# Nanobody variants against a YdhG-like protein

The target is a YdhG-like domain-containing protein from Actinomycetes.

Target sequence: MGKPQTVDEYIGGFAGQGRELLEQVRALVLDAVPAASEAIKWGHPAWVHPSGTILFMVSGHTKHANVVFTPSTREAFDADLADFATGKGSVKLPYGRPVPGDLLRRMMAFRVREHEDDGVLWM

Starting nanobody, numbered sequentially along the chain: QWQLVESGGGLVQAGGSLRLSCTASGFTVSLGYIGWYRQTAGNEREWVAFITSDGRTSYADSVKGRFTISRDNAKNTVYLQMNSLKPEDTAVYYCAAKQPGSYRLSWGQGTPVTVSS

This is the structural model for those sequences.
Amino acid sequence: MGKPQTVDEYIGGFAGQGRELLEQVRALVLDAVPAASEAIKWGHPAWVHPSGTILFMVSGHTKHANVVFTPSTREAFDADLADFATGKGSVKLPYGRPVPGDLLRRMMAFRVREHEDDGVLWM
Amino acid sequence: QWQLVESGGGLVQAGGSLRLSCTASGFTVSLGYIGWYRQTAGNEREWVAFITSDGRTSYADSVKGRFTISRDNAKNTVYLQMNSLKPEDTAVYYCAAKQPGSYRLSWGQGTPVTVSS
Repeated sequence: MGKPQTVDEYIGGFAGQGRELLEQVRALVLDAVPAASEAIKWGHPAWVHPSGTILFMVSGHTKHANVVFTPSTREAFDADLADFATGKGSVKLPYGRPVPGDLLRRMMAFRVREHEDDGVLWM
Repeated sequence: QWQLVESGGGLVQAGGSLRLSCTASGFTVSLGYIGWYRQTAGNEREWVAFITSDGRTSYADSVKGRFTISRDNAKNTVYLQMNSLKPEDTAVYYCAAKQPGSYRLSWGQGTPVTVSS
């Protein structure tokens, strides 16, 4: 099976709750960050600012997805993320649980502002 | 069923000004993303500026301070005011928008701008 070249192809490789979660994240980005373009980077969906910088990424796994931001964005939401498993820039979203849409929207907006206002690039 | 039509391009001397227009039909410009892009021969399209539904604007570094994007909702039109033009600004200028529910940009036909020295 070939590597996906589009977000459509990537999501098409998932079924059930994983596909549903990835579709919800994709729709959230379209609504929250309409300026971003979709791309595949290192085999995973990425959203790219018109300036060319990656804003954030998502990766789907067997039982969860990771939404990956800059470390600065993830750290700015430490208190809000207290109930989530996190990495340096990542937030783990288990399949079958509600997507935290309001929280993710705020994180996306923060990431966009830090790039546009303060020049923060991708990791 | 919607269209974007650019106008206002032409020949202008360096240091001069031009105002480009992007008029939409079948799409309300206040409801989504509208961006201006430009392209020179042999190169990929380069982002210039955008305006979002909530009125947030952003500019490429190469045009900051010289170009201004604005929107006239009554005319369903987005403008690019280009001041202090340089020969390096010579390009075909395109507007682009995302239709509601679409993940892809839709493009106008382009309007050529030539800045002579």

Every structure here is a prediction, and every judgment of binding is drawn from those models, with nothing measured.

## F to I at position 50

Q: What happens when the binder's CDR2 takes F to I at position 50?

A: The candidate is a far poorer predicted binder than the start, which remains the current lead. F50 rests against target A35 and P50, whereas the isoleucine version cannot be placed reliably on the target. A smaller, branched side chain probably cannot cover this patch as a flat ring does.

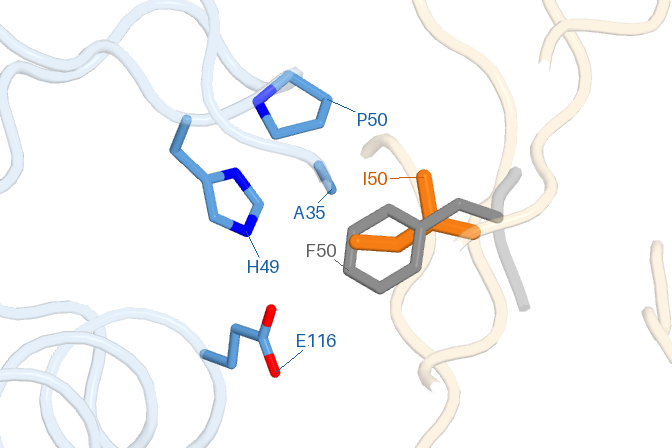
F to I at binder position 50, with the old side chain in gray, the new one in orange, and target A35, H49, P50 and E116 in blue. Here and below, any dashes link polar atoms that lie close in one sampled model; the description keeps to bonds found in a majority of the models.

## F to M at position 50, G to W at position 101

Q: How does F to M at position 50 fare alongside G to W at position 101, in CDR3?

A: This is a much poorer predicted binder, with no dependable docking arrangement. Methionine removes the ring facing target A35 and P50, while tryptophan adds bulk where glycine only grazes target L30. Either change could be responsible, and neither is kept.

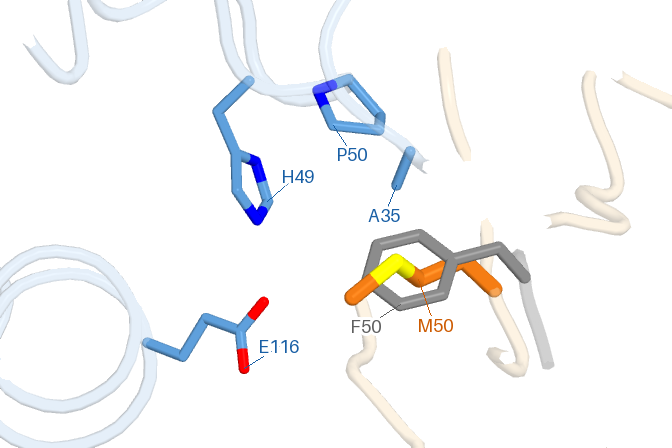
F to M at binder position 50, beside target A35, H49, P50 and E116.

## Y to F at position 103

Q: What does removing a CDR3 hydroxyl, through Y to F at position 103, do?

A: It gives a far better predicted binder, which becomes the current lead. Tyrosine lies against target R26, L30 and E38. Phenylalanine keeps L30 and E38 but trades R26 for target V29 and W47. Without a polar tip to satisfy, the ring seems to settle into more hydrophobic surroundings. Elsewhere, binder Y33 now reaches target P50, and binder T52 meets target P34.

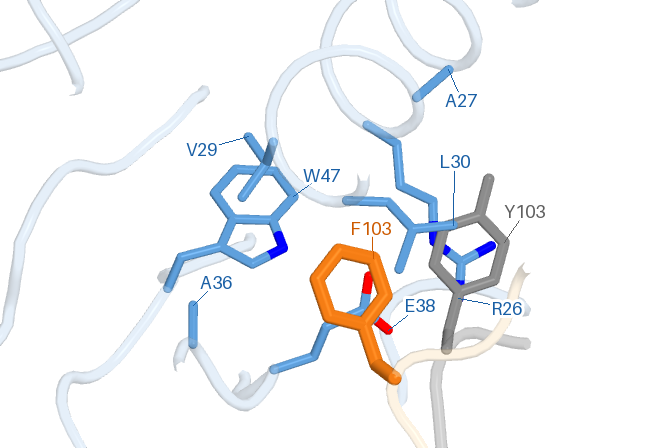
Y to F at binder position 103, among target R26, V29, L30, E38 and W47.

## Y to F at position 33, D to T at position 54

Q: What comes of pairing Y to F at position 33, in CDR1, with D to T at position 54, in CDR2?

A: The result is a poorer predicted binder and is set aside. The ring at 33 still touches target P34 and A35 but loses P50. Position 54 has no lasting contact with either side chain, and this pair alone cannot show which change carries the cost.

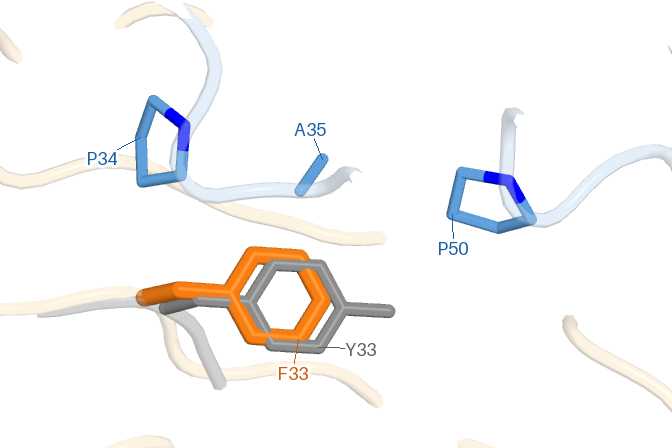
Y to F at binder position 33, next to target P34, A35 and P50.

## Y to T at position 33, G to F at position 101

Q: What about Y to T at position 33 together with G to F at position 101?

A: The candidate is a far poorer predicted binder, and its placement is uncertain. Threonine may be too short to replace the ring across target P34, A35 and P50, or phenylalanine may crowd target L30, which glycine just brushes. The current lead stands.

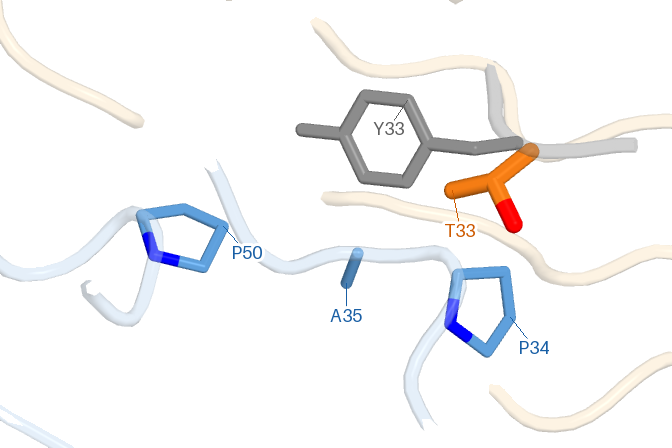
Y to T at binder position 33, with target P34, A35 and P50.

## Y to F at position 33

Q: How does Y to F at position 33 do by itself?

A: It makes a better predicted binder and is carried forward. The ring retains target P34, A35 and P50, suggesting that this nonpolar patch has no need of the hydroxyl, and binder F103 adds target A36. The earlier pair's setback therefore points to D to T at position 54, although no direct contact explains it.

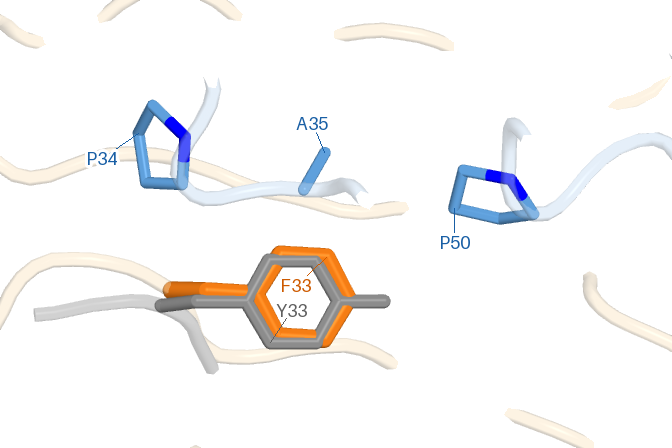
Y to F at binder position 33, facing target P34, A35 and P50.

## K to Y at position 98

Q: What follows from K to Y at position 98, in CDR3?

A: A far poorer predicted binder follows, so lysine stays. K98 forms hydrogen bonds to the target backbone at P34 and A36, a task that suits an amine on a flexible arm. A rigid tyrosine probably cannot reproduce that geometry, and no convincing complex emerges.

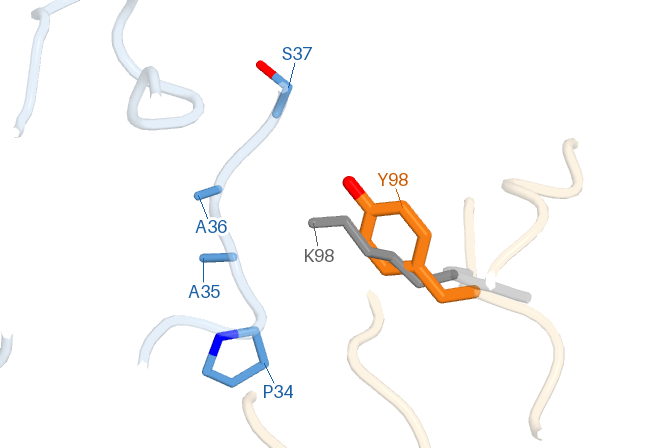
K to Y at binder position 98, laid onto the earlier design's pose, with target P34, A35, A36 and S37.

## T to I at position 52

Q: How does the binder respond to T to I at position 52, in CDR2?

A: The candidate is a better predicted binder and takes over as the current lead. Both side chains lean on target P34. Isoleucine keeps threonine's branching but is larger and wholly nonpolar, which plausibly makes it a closer match for the proline ring.

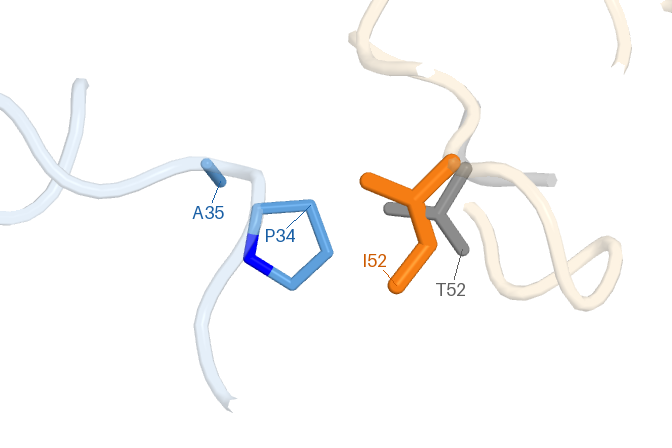
T to I at binder position 52, beside target P34 and A35.

## G to N at position 32

Q: What is the effect of G to N at position 32, in CDR1?

A: Predicted binding is about the same, and the current lead keeps its glycine. Neither residue engages the target consistently, so the added amide appears to find no partner.

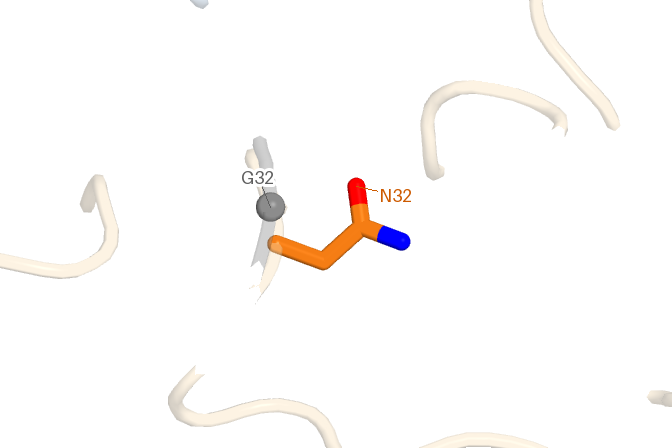
G to N at binder position 32, with no target residue close enough to draw.

## F to R at position 33, K to V at position 98

Q: Where do F to R at position 33 and K to V at position 98 leave the design?

A: It is a much poorer predicted binder, without a trustworthy fit, and both changes are dropped. Arginine brings a charge to the nonpolar patch of target P34, A35 and P50. Valine's side chain cannot donate lysine's hydrogen bonds to target P34 and A36. Both may contribute.

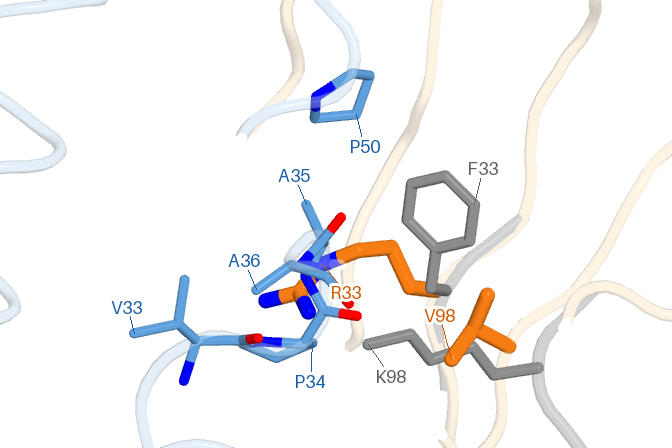
F to R at binder position 33 and K to V at position 98, laid onto the earlier design's pose, with target V33, P34, A35, A36 and P50.

## I to L at position 52

Q: Does moving the side chain's branch, with I to L at position 52, matter?

A: The candidate is a comparable predicted binder, and isoleucine is retained. Isoleucine sits against target P34, while leucine only skims P34 and A35. The lighter touch has no clear cost, suggesting some tolerance in the shape of a nonpolar group here.

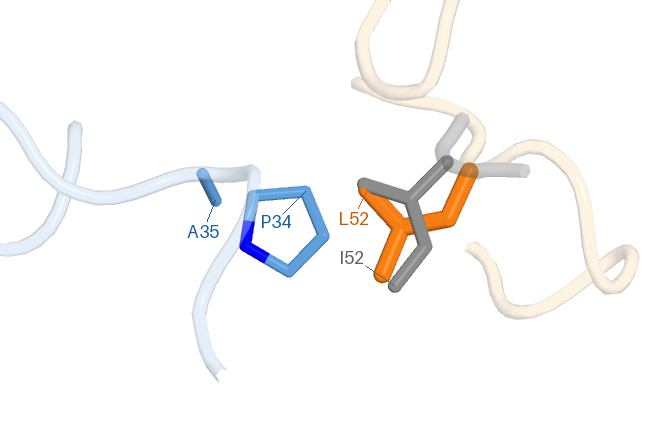
I to L at binder position 52, near target P34 and A35.

## F to M at position 103

Q: How does F to M at position 103 compare with the current lead?

A: It yields a far poorer predicted binder and is not adopted. Methionine keeps target L30 and E38 and picks up R26, but gives up target V29, A36 and W47. Hydrophobicity alone seems insufficient, and the site probably favors the breadth and rigidity of a ring.

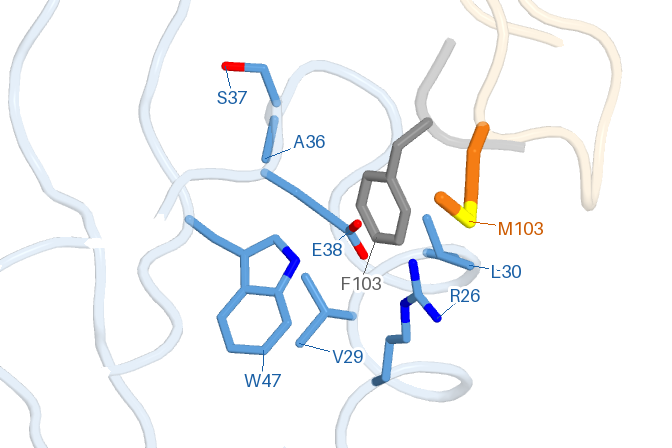
F to M at binder position 103, among target R26, V29, L30, A36, E38 and W47.

## R to K at position 104

Q: What does R to K at position 104, in CDR3, bring?

A: Predicted binding is essentially level, so the current lead is unchanged. Both residues are positively charged, and neither stays in touch with the target. Neighboring binder F103 loses target A36, which hints that this particular contact is dispensable.

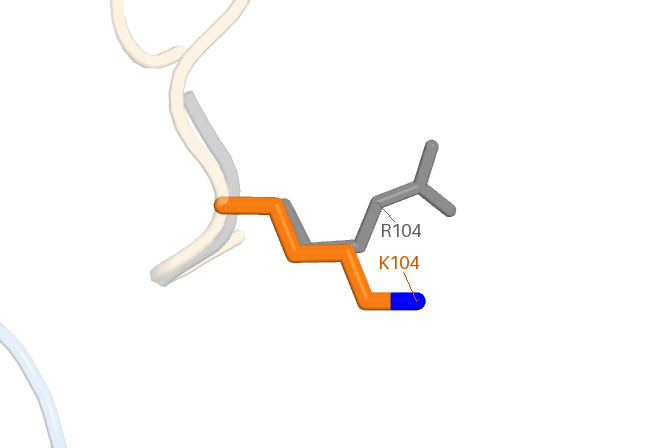
R to K at binder position 104, with no target residue near enough to show.

## G to K at position 32, F to Y at position 33

Q: What happens when G to K at position 32 accompanies F to Y at position 33?

A: The candidate is a better predicted binder, and both changes enter the current lead. Where glycine has no regular partner, K32 forms a salt bridge with target D31. Y33 covers target P34, A35 and P50, just as phenylalanine does. Lysine has the length and charge that asparagine lacks, so the bridge is a plausible explanation, but it is never tested alone and the gain belongs to the pair.

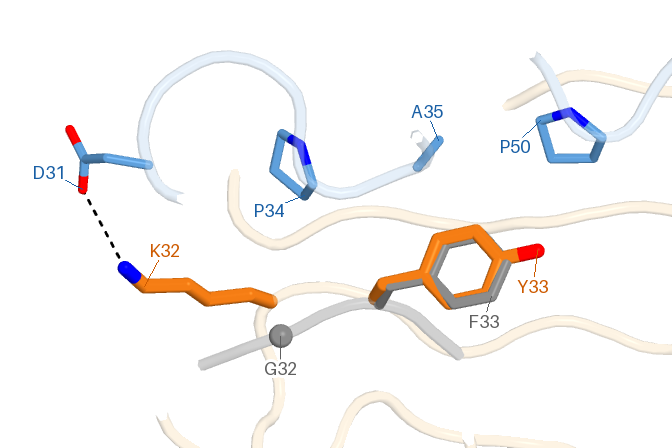
G to K at binder position 32 and F to Y at position 33, with target D31, P34, A35 and P50.

## K to W at position 98

Q: How does K to W at position 98 turn out?

A: This candidate is a far poorer predicted binder and is discarded. Its position on the target is unresolved. Tryptophan has a hydrogen bond donor, but one fixed in a bulky ring seems unlikely to reach the backbone of target P34 and A36 as lysine does.

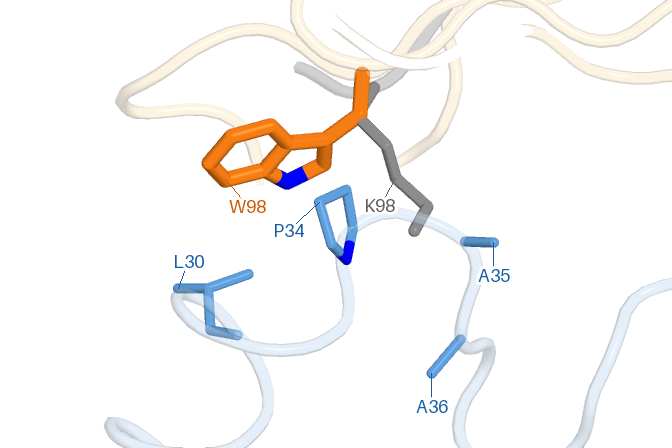
K to W at binder position 98, laid onto the earlier design's pose, with target L30, P34, A35 and A36.

## K to D at position 98

Q: What does reversing the charge, with K to D at position 98, do?

A: It produces a much poorer predicted binder with no reliable bound model, and lysine remains. The backbone carbonyls of target P34 and A36 accept lysine's hydrogen bonds. A short, negative aspartate offers them no donor, which probably accounts for the loss.

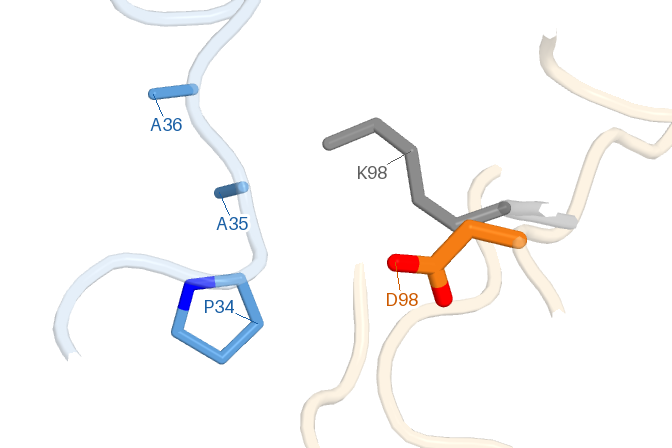
K to D at binder position 98, overlaid on the earlier design's pose, with target P34, A35 and A36.

## K to L at position 98

Q: How does a nonpolar option, K to L at position 98, perform?

A: The candidate is a far poorer predicted binder and does not displace the current lead. Leucine supplies hydrocarbon bulk but no side-chain hydrogen bonds to target P34 and A36. That may be why the nanobody finds no clear seat.

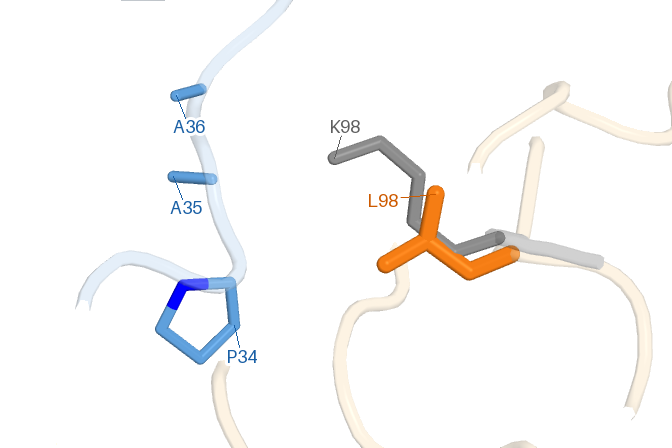
K to L at binder position 98, set onto the earlier design's pose, with target P34, A35 and A36.

## K to M at position 98

Q: And what of K to M at position 98, which keeps a long, unbranched chain?

A: It too makes a far poorer predicted binder, with a doubtful placement, and is rejected. Methionine approximates lysine's shape but lacks the charged amine that bonds to target P34 and A36. This is the clearest hint that the amine itself matters.

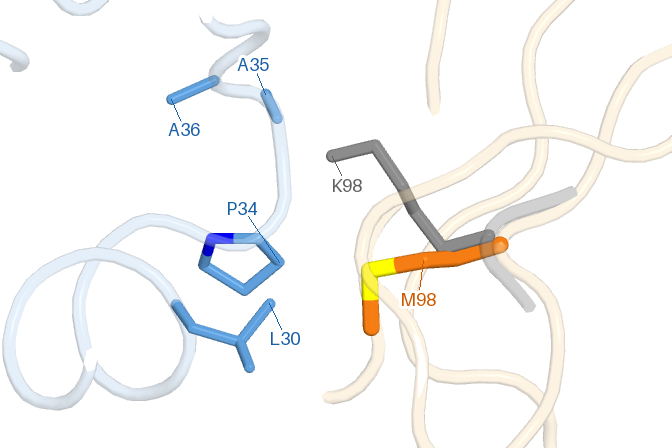
K to M at binder position 98, laid onto the earlier design's pose, with target L30, P34, A35 and A36.

## F to Y at position 103

Q: What does F to Y at position 103 do in the current lead?

A: The result is a poorer predicted binder, so phenylalanine stays. Tyrosine holds target L30 and E38 but leaves target V29 and W47 for R26. Binder Y33 also loses target P50, and binder S58 loses target E116. This largely mirrors the opposite change and suggests that the hydroxyl shifts how the wider interface sits.

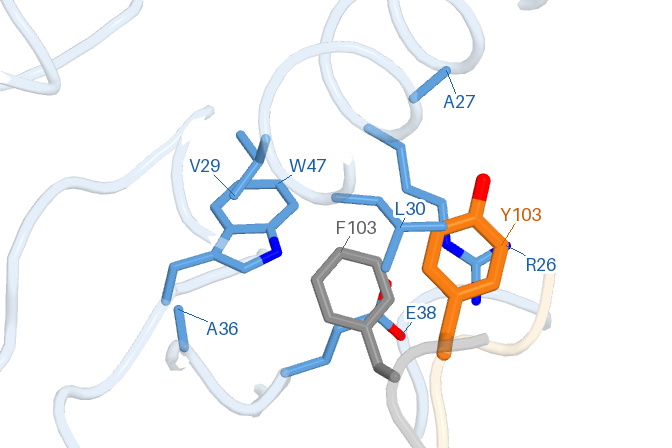
F to Y at binder position 103, among target R26, V29, L30, E38 and W47.

## The final design

The best candidate overall combines G to K at position 32, T to I at position 52 and Y to F at position 103, with position 33 back at its starting tyrosine. It is a far better predicted binder than the start, and its interface is modelled with confidence.

Final sequence: QWQLVESGGGLVQAGGSLRLSCTASGFTVSLKYIGWYRQTAGNEREWVAFIISDGRTSYADSVKGRFTISRDNAKNTVYLQMNSLKPEDTAVYYCAAKQPGSFRLSWGQGTPVTVSS

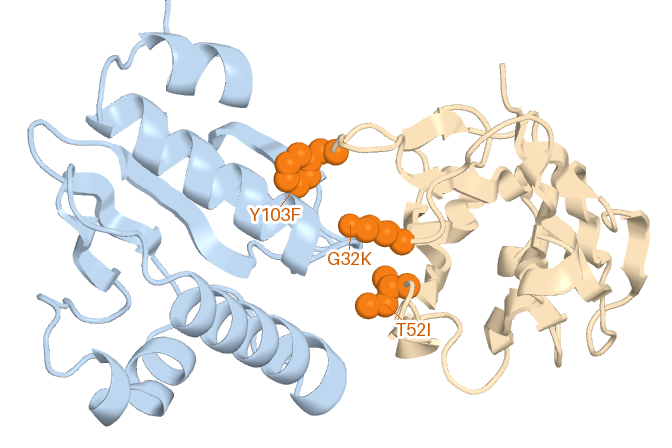
The whole final complex, with the target in pale blue, the binder in pale orange and the side chains that differ from the start as orange spheres.

## What this target wants from a binder

The predictions favor two anchors in CDR3. Binder K98 donates hydrogen bonds to the target backbone at P34 and A36, and binder F103 sets a nonpolar ring against target V29, L30, E38 and W47.

Over target P34, A35 and P50, they favor aromatic and nonpolar cover: phenylalanine or tyrosine at binder position 33, phenylalanine at 50, and isoleucine or leucine at 52. The binder's framework W47 extends this cover across target H49, P50 and S51, though it is never varied.

Positive side chains complement the target's acidic residues in the final model. Binder K32 pairs with target D31, and binder R56 with target E116 and D117, although neither contribution is isolated.

The predictions argue against replacing binder K98, since the aromatic, aliphatic and acidic substitutes tried all fare far worse. They also disfavor giving up the rings at binder positions 50 and 103, or adding a hydroxyl to the ring at 103.